# Replacements in a nanobody designed against an RNA helicase

The binder, a 122-residue nanobody (VHH), covered a surface made of helical segments, a strand and adjoining loops on an RNA helicase from Pseudomonadota. The target sequence may represent just one domain of that protein. All structures were modelled, and all binding outcomes were estimated from those predictions rather than measured.

Target sequence: MNELDTVVDWMLIRLNQDTCLYQDDVIDYLIKANLEHLTAENAEGNQVLRDKVLAVFKQKTLDDVVWVQRGLYWRFRVLEDEPSRMARW

Starting nanobody: QVQLVESGGGMVQPGGSLRLSCAASGFSVSSSGMSWVRRAPGKGPEWVSTIIGRDGTTYYADSVKGRFTISRDNAKNTLYLQMNSLKPEDTALYYCARGILLGPGRIGLVHWGQGTQVTVSS

Residues were numbered sequentially along each chain, without an antibody numbering scheme. In the starting model, binder CDR1 residues S32 and G33 hydrogen-bonded to target D64. CDR2 gathered around target K60 and also reached Q59 and D9, while CDR3 met target L12, N16, T61, D64 and F76. Each mutant was compared with the parent, meaning the best design up to that point.

## S31D

Binder S31, in CDR1, only grazed target L62 and D63. Its replacement with aspartate performed on a par with the parent in silico and was not kept. D31 formed a main-chain hydrogen bond with target D63 but also brought two negative charges together, so the effects may have cancelled.

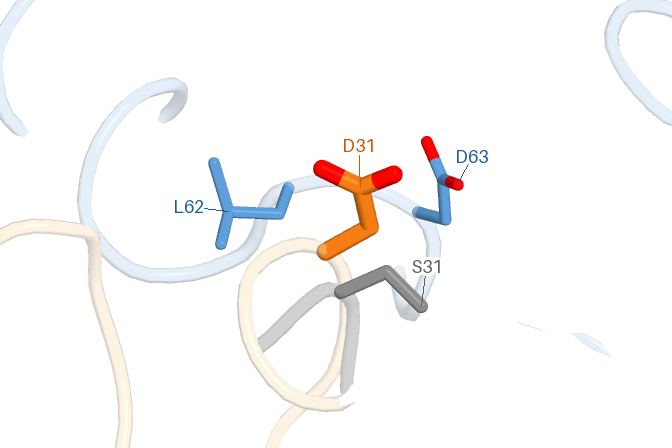
S31D beside target L62 and D63, with the old side chain in gray, the new one in orange and target residues in blue. The close-ups each come from a single predicted structure, whose polar contacts are dashed; the discussion ignores those that don't recur across predictions.

## V110Y

Binder V110, in CDR3, had no stable contact with the target. The tyrosine mutant outperformed the starting design in silico and became the parent. Y110 hydrogen-bonded to target D64 and lay against D64 and R77, probably because its long, hydroxyl-tipped ring spanned a gap that valine could not. Elsewhere, binder I107 gained contact with target T19, while binder S32 and Y59 lost their hydrogen bonds to D64 and D9, respectively.

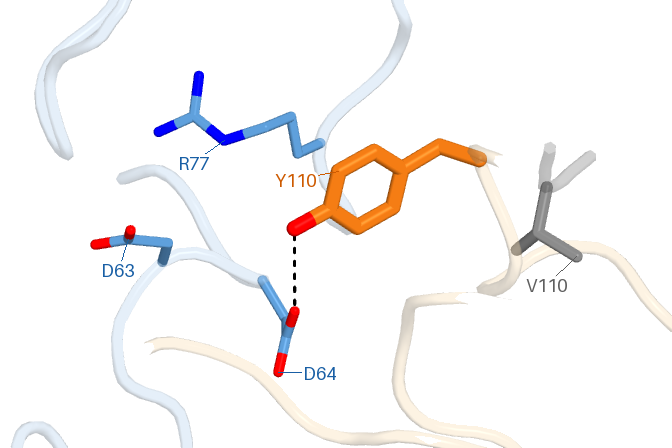
V110Y with target D63, D64 and R77, the old binder superimposed on the new pose.

## S30R

Arginine replaced binder S30, a CDR1 residue in marginal contact with target L62. In silico, this mutant underperformed by a wide margin. R30 engaged L62 no better, and although binder S32 and R106 gained contacts, R54 and I107 lost packing and Y110 lost its hydrogen bond to target D64. The cost may therefore have arisen indirectly, through a shifted interface.

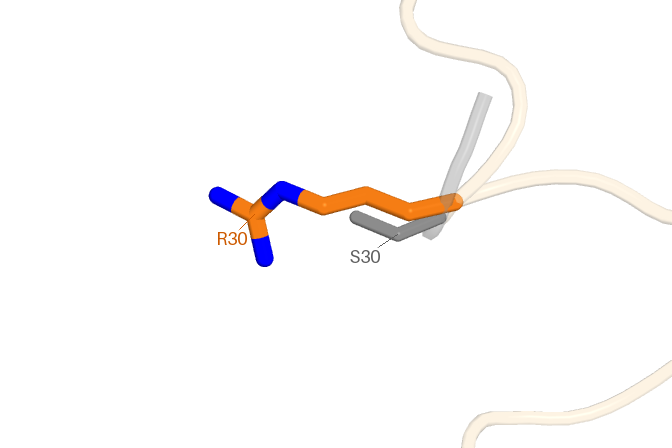
S30R, with no target residue near enough to be drawn.

## R54T

Binder R54, in CDR2, rested against target Q59 and hydrogen-bonded to it through both main chain and side chain. Threonine made no appreciable difference in silico, and the parent stayed. T54 preserved both kinds of hydrogen bond without the packing, suggesting that arginine's length and charge added little here.

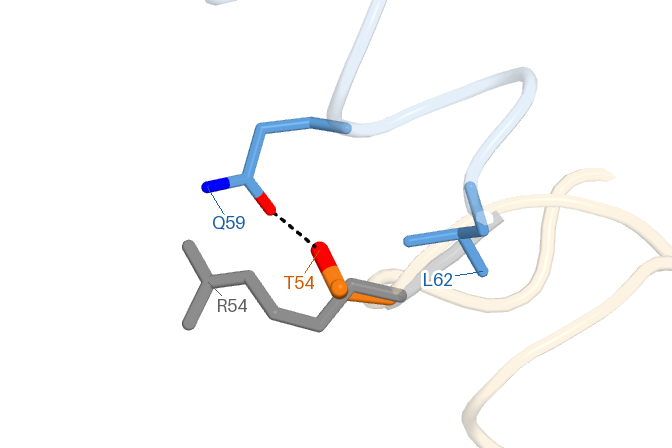
R54T next to target Q59 and L62.

## G108L

Binder G108, in CDR3, brushed target F76. With leucine there, the design heavily underperformed the parent in silico. The mutant could not be placed reliably on the target, so its contacts offered no explanation. The loop may have needed glycine's small size or backbone freedom.

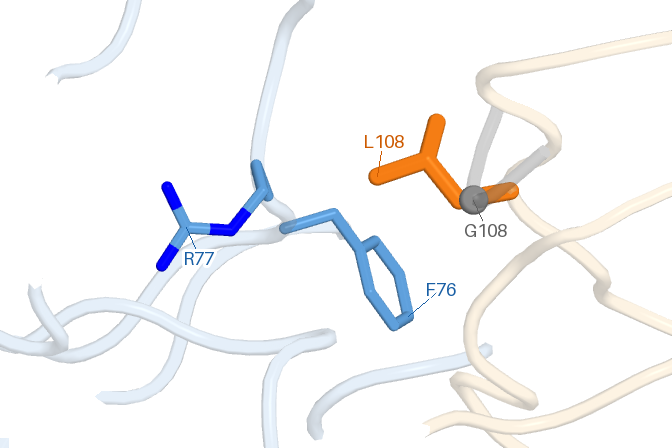
G108L with target F76 and R77, the mutant overlaid on the parent's pose.

## Y110N

Asparagine replaced binder Y110, which had hydrogen-bonded to target D64 and packed against D64 and R77. The mutant underperformed in silico. N110 held no lasting contact, and binder I107 left target T19, although new contacts formed with target D9 and Q17. Asparagine can donate hydrogen bonds, but it was probably too short to reach D64.

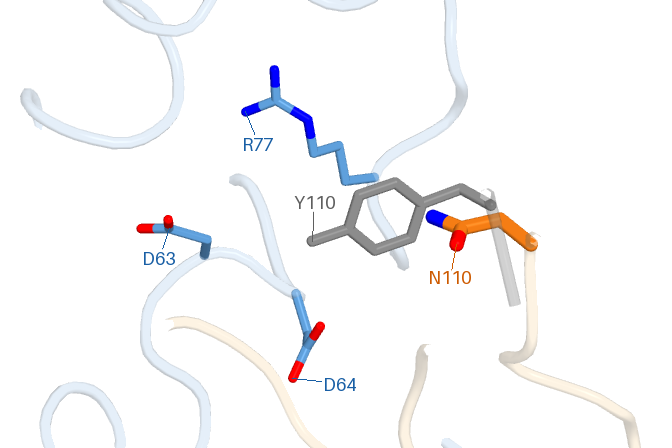
Y110N near target D63, D64 and R77.

## Y110R

The same binder tyrosine, lying against target D64 and R77, was changed to arginine. This design underperformed the parent in silico. R110 found no consistent partner, and the contacts of binder S31 with target D63 and binder H111 with target L79 disappeared, while the bond to target D9 returned. Length and positive charge apparently could not substitute for the ring, perhaps because target R77 was also positive.

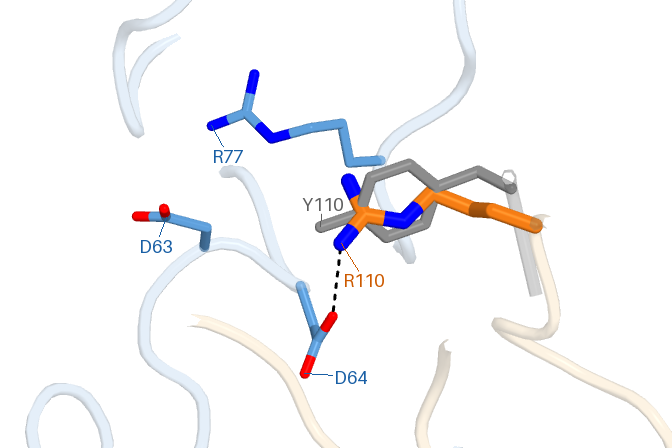
Y110R alongside target D63, D64 and R77.

## I100F and I107G

Two CDR3 replacements were made together: phenylalanine for binder I100, which touched target T61, D64 and F76, and glycine for binder I107, which touched T19 and F76. The double mutant outperformed the parent in silico, and both replacements were carried forward. F100 packed against target L12, D64 and F76, while G107 formed a main-chain hydrogen bond with target N16. This comparison alone could not assign the gain to either change.

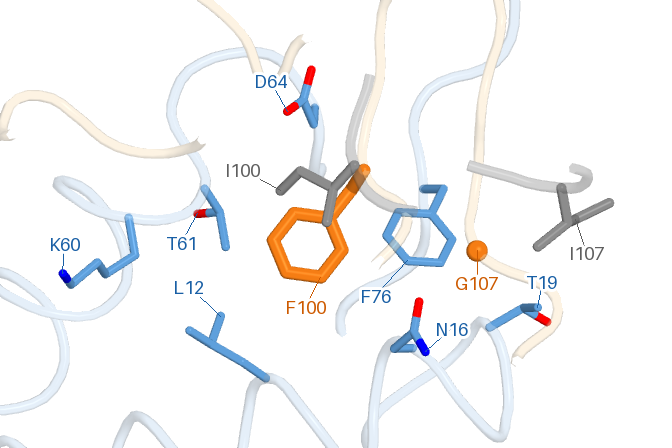
I100F and I107G among target L12, N16, T19, T61, D64 and F76.

## G33Q

Binder G33, in CDR1, bonded to target D64 through its backbone. Introducing glutamine caused the design to underperform severely in silico. Q33 kept that bond, added others to the backbone of target K60 and T61, and packed against T61 and D64, while binder F100 exchanged its D64 contact for N16. The added side chain may have crowded a closely fitted region despite making new contacts.

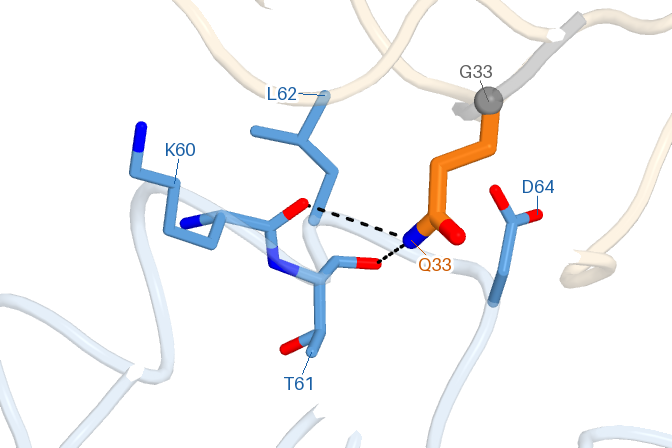
G33Q with target K60, T61, L62 and D64.

## F100L

Leucine replaced binder F100, whose ring lay against target L12, D64 and F76. The mutant roughly matched the parent in silico and was not adopted. L100 retained D64 and F76 but lost L12, which suggested that neither aromaticity nor the L12 contact was essential at this position.

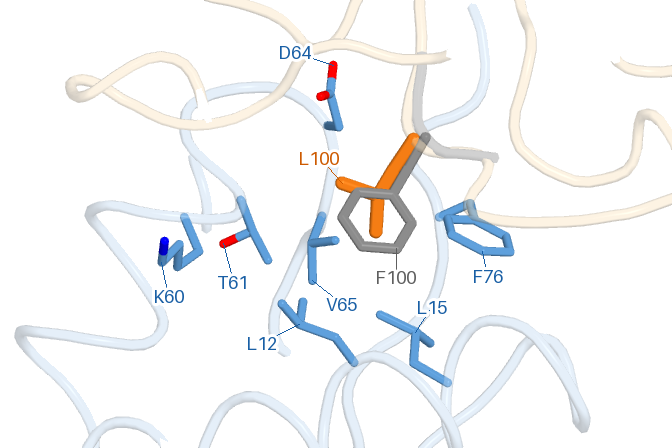
F100L amid target L12, L15, K60, T61, D64, V65 and F76.

## F100H

Binder F100, still in contact with target L12, D64 and F76, was next changed to histidine. In silico, the result underperformed the parent. H100 packed against target T61, D64 and F76, so the contacts alone did not explain the decline. Burying a polar ring beside F76 may have been less favorable than burying a hydrocarbon.

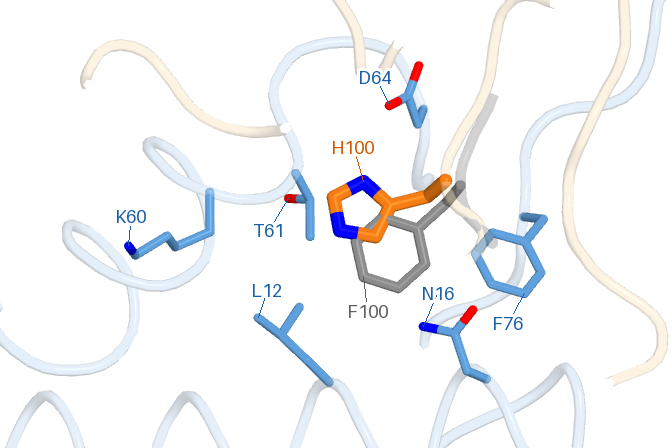
F100H with target L12, N16, K60, T61, D64 and F76.

## F100I

This replacement returned binder position 100 to isoleucine, removing the ring that touched target L12, D64 and F76. The mutant outperformed the parent in silico and took its place. I100 again packed against target T61, D64 and F76, probably fitting the site better, although binder R54 lost its packing against target Q59. The new parent differed from the V110Y design only by I107G, which pointed to the glycine as the source of the double mutant's gain.

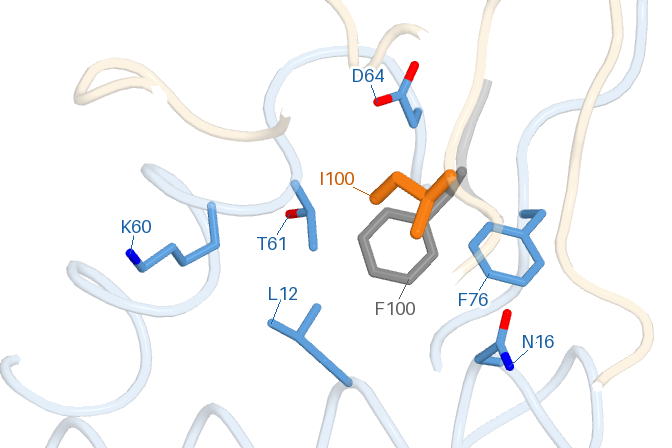
F100I surrounded by target L12, N16, K60, T61, D64 and F76.

## G105A and G107L

Alanine replaced binder G105, which skimmed target N16, and leucine replaced binder G107, which bonded to the N16 backbone. The pair greatly underperformed the parent in silico. A105 had no persistent contact and L107 leaned on target T19, while the main-chain bonds from binder positions 106 and 107 to N16 were lost. New polar contacts with target D9 and D63 did not compensate. Either replacement could have reshaped the loop.

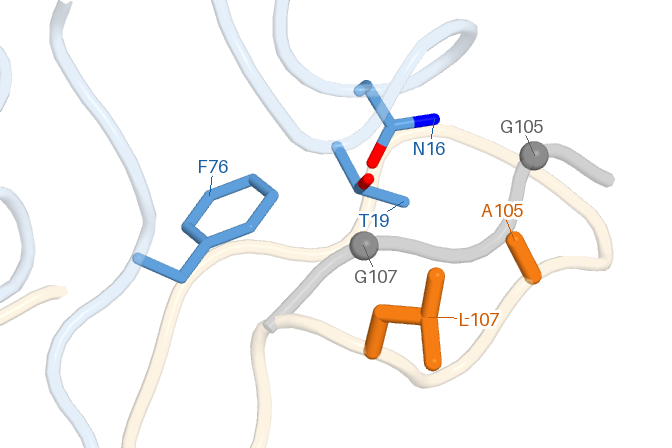
G105A and G107L near target N16, T19 and F76.

## S32Y

Binder S32, in CDR1, sat at the fringe of target L62, D63 and D64. The tyrosine mutant underperformed sharply in silico. Y32 made no stable contact, and binder S31, I52 and Y110 lost interactions with target D63, K60 and D64, respectively. A large ring here probably disturbed how the nanobody sat on the surface.

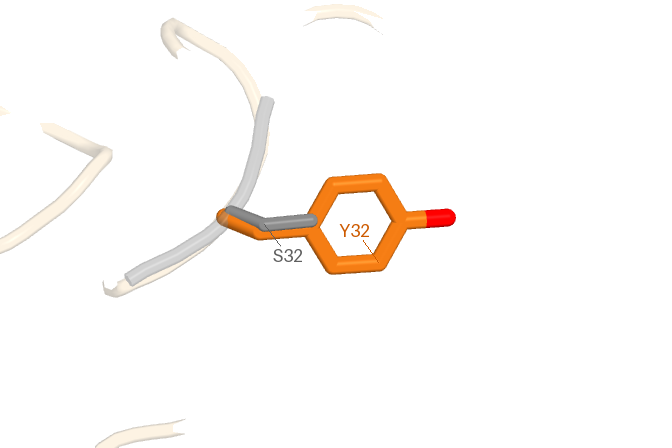
S32Y, with the old binder superimposed on the new pose and no target residue close enough to show.

## G107Y

Binder G107, with its main-chain bond to target N16, was changed to tyrosine. The design underperformed the parent in silico by a large margin. Y107 packed against target T19, and the backbone bonds from binder positions 106 and 107 to N16 vanished, despite gains at target Q59 and D63. Isoleucine, leucine and tyrosine had now all settled against T19, suggesting that a bulky side chain here held the loop away from N16.

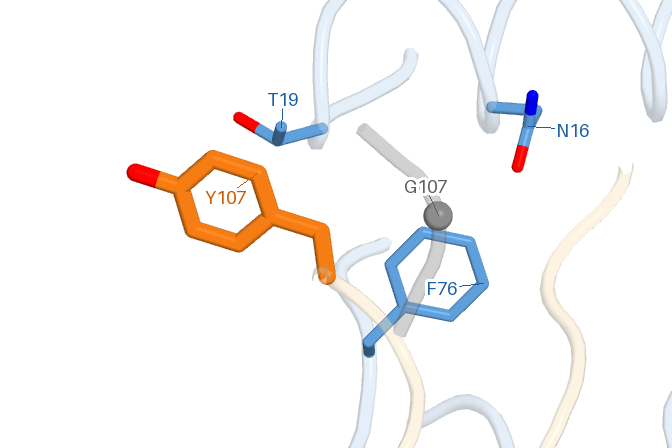
G107Y beside target N16, T19 and F76.

## G33L

Leucine replaced binder G33, whose backbone bonded to target D64. In silico, the mutant underperformed drastically. No dependable binding arrangement emerged, so contacts could not be interpreted. Together with G33Q, the result suggested a lack of room for large side chains, whether polar or hydrophobic.

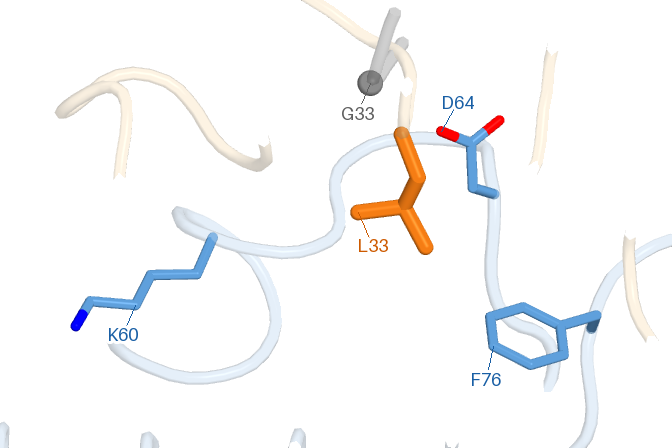
G33L near target K60, D64 and F76.

## I100Y

Binder I100, nestled against target T61, D64 and F76, was changed to tyrosine. This mutant strongly underperformed the parent in silico. Y100 touched target L12, D64 and F76, just as phenylalanine had, so the contacts did not account for the size of the loss. As with histidine, a polar group may have been costly in this partly hydrophobic site.

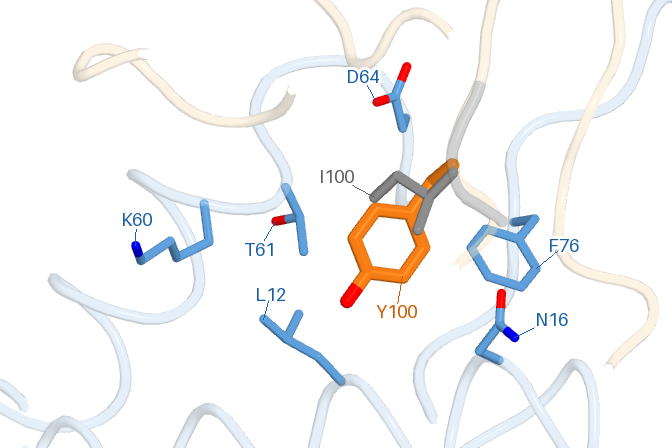
I100Y among target L12, N16, K60, T61, D64 and F76.

## R98Y

Binder R98, at the base of CDR3, made only glancing contact with target D63. Replacing it with tyrosine left the design badly underperforming in silico. The mutant's placement on the target was uncertain, and so was the cause. Arginine may have supported the loop or complemented the acidic D63, with which it had formed a salt bridge in some other mutants.

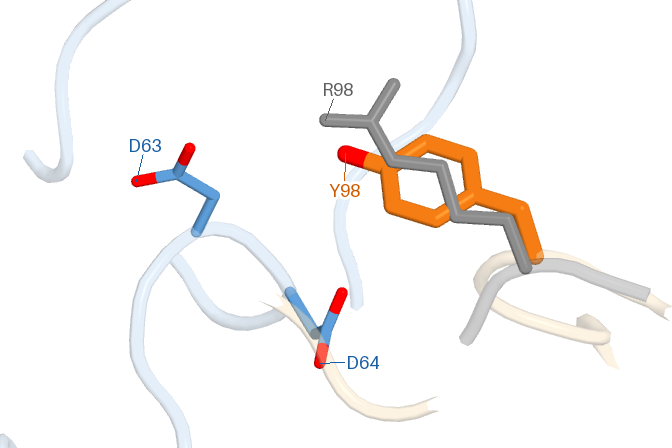
R98Y with target D63 and D64, the mutant overlaid on the parent's pose.

## I100V

Valine shortened binder I100, which contacted target T61, D64 and F76, by one carbon. The mutant underperformed substantially in silico. V100 kept D64 and F76 but no longer reached T61. Phenylalanine and leucine had also lacked that contact, so too little hydrophobic volume was a plausible further cause.

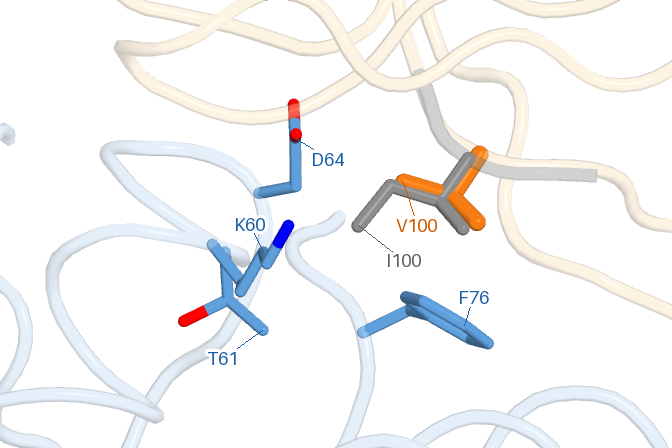
I100V next to target K60, T61, D64 and F76.

## The resulting design: V110Y and I107G

The best design overall was the parent established by F100I, which differed from the start only by V110Y and I107G. It far outperformed the starting nanobody in silico, and its interface was predicted with confidence.

Final nanobody: QVQLVESGGGMVQPGGSLRLSCAASGFSVSSSGMSWVRRAPGKGPEWVSTIIGRDGTTYYADSVKGRFTISRDNAKNTLYLQMNSLKPEDTALYYCARGILLGPGRGGLYHWGQGTQVTVSS

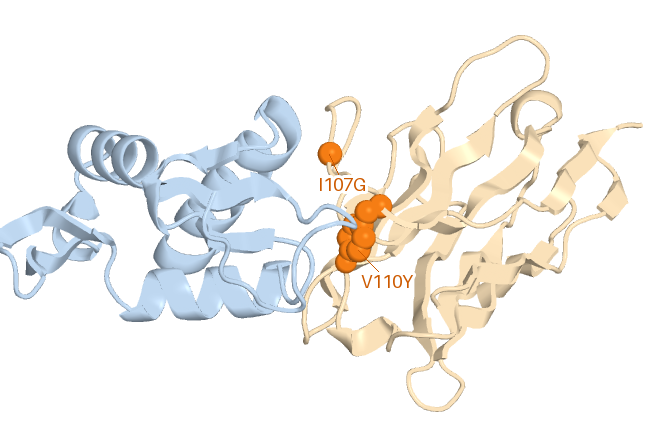
The whole final complex, with the target in pale blue, the binder in pale orange and side chains that differ from the start as orange spheres.

## What the predictions favored

The predictions favored a binder that brought its backbone close to the target. Binder S31 and G33 bonded to target D63 and D64, G53 and R54 to target K60 and Q59, and L102, R106 and G107 to target N16. Binder I52, D55 and T57 surrounded target K60 with packing, a salt bridge and a hydrogen bond, while L102 and H111 covered target L12 and L79, although none of these five side chains was varied.

At binder position 100, the preferred side chain was nonpolar and large enough to fill the site between target T61, D64 and F76, with isoleucine best. Position 110 favored tyrosine, which could both pack against target R77 and hydrogen-bond to D64. Position 107 favored glycine, apparently to let the loop pair with N16. Aspartate at 31 and threonine at 54 were tolerated without benefit.

The predictions argued against bulky replacements at binder positions 30, 32, 33, 107 and 108, polar rings or valine at 100, asparagine or arginine at 110, and tyrosine in place of R98. Light contact did not imply spare room: on this surface, the models generally favored keeping the small loop residues small.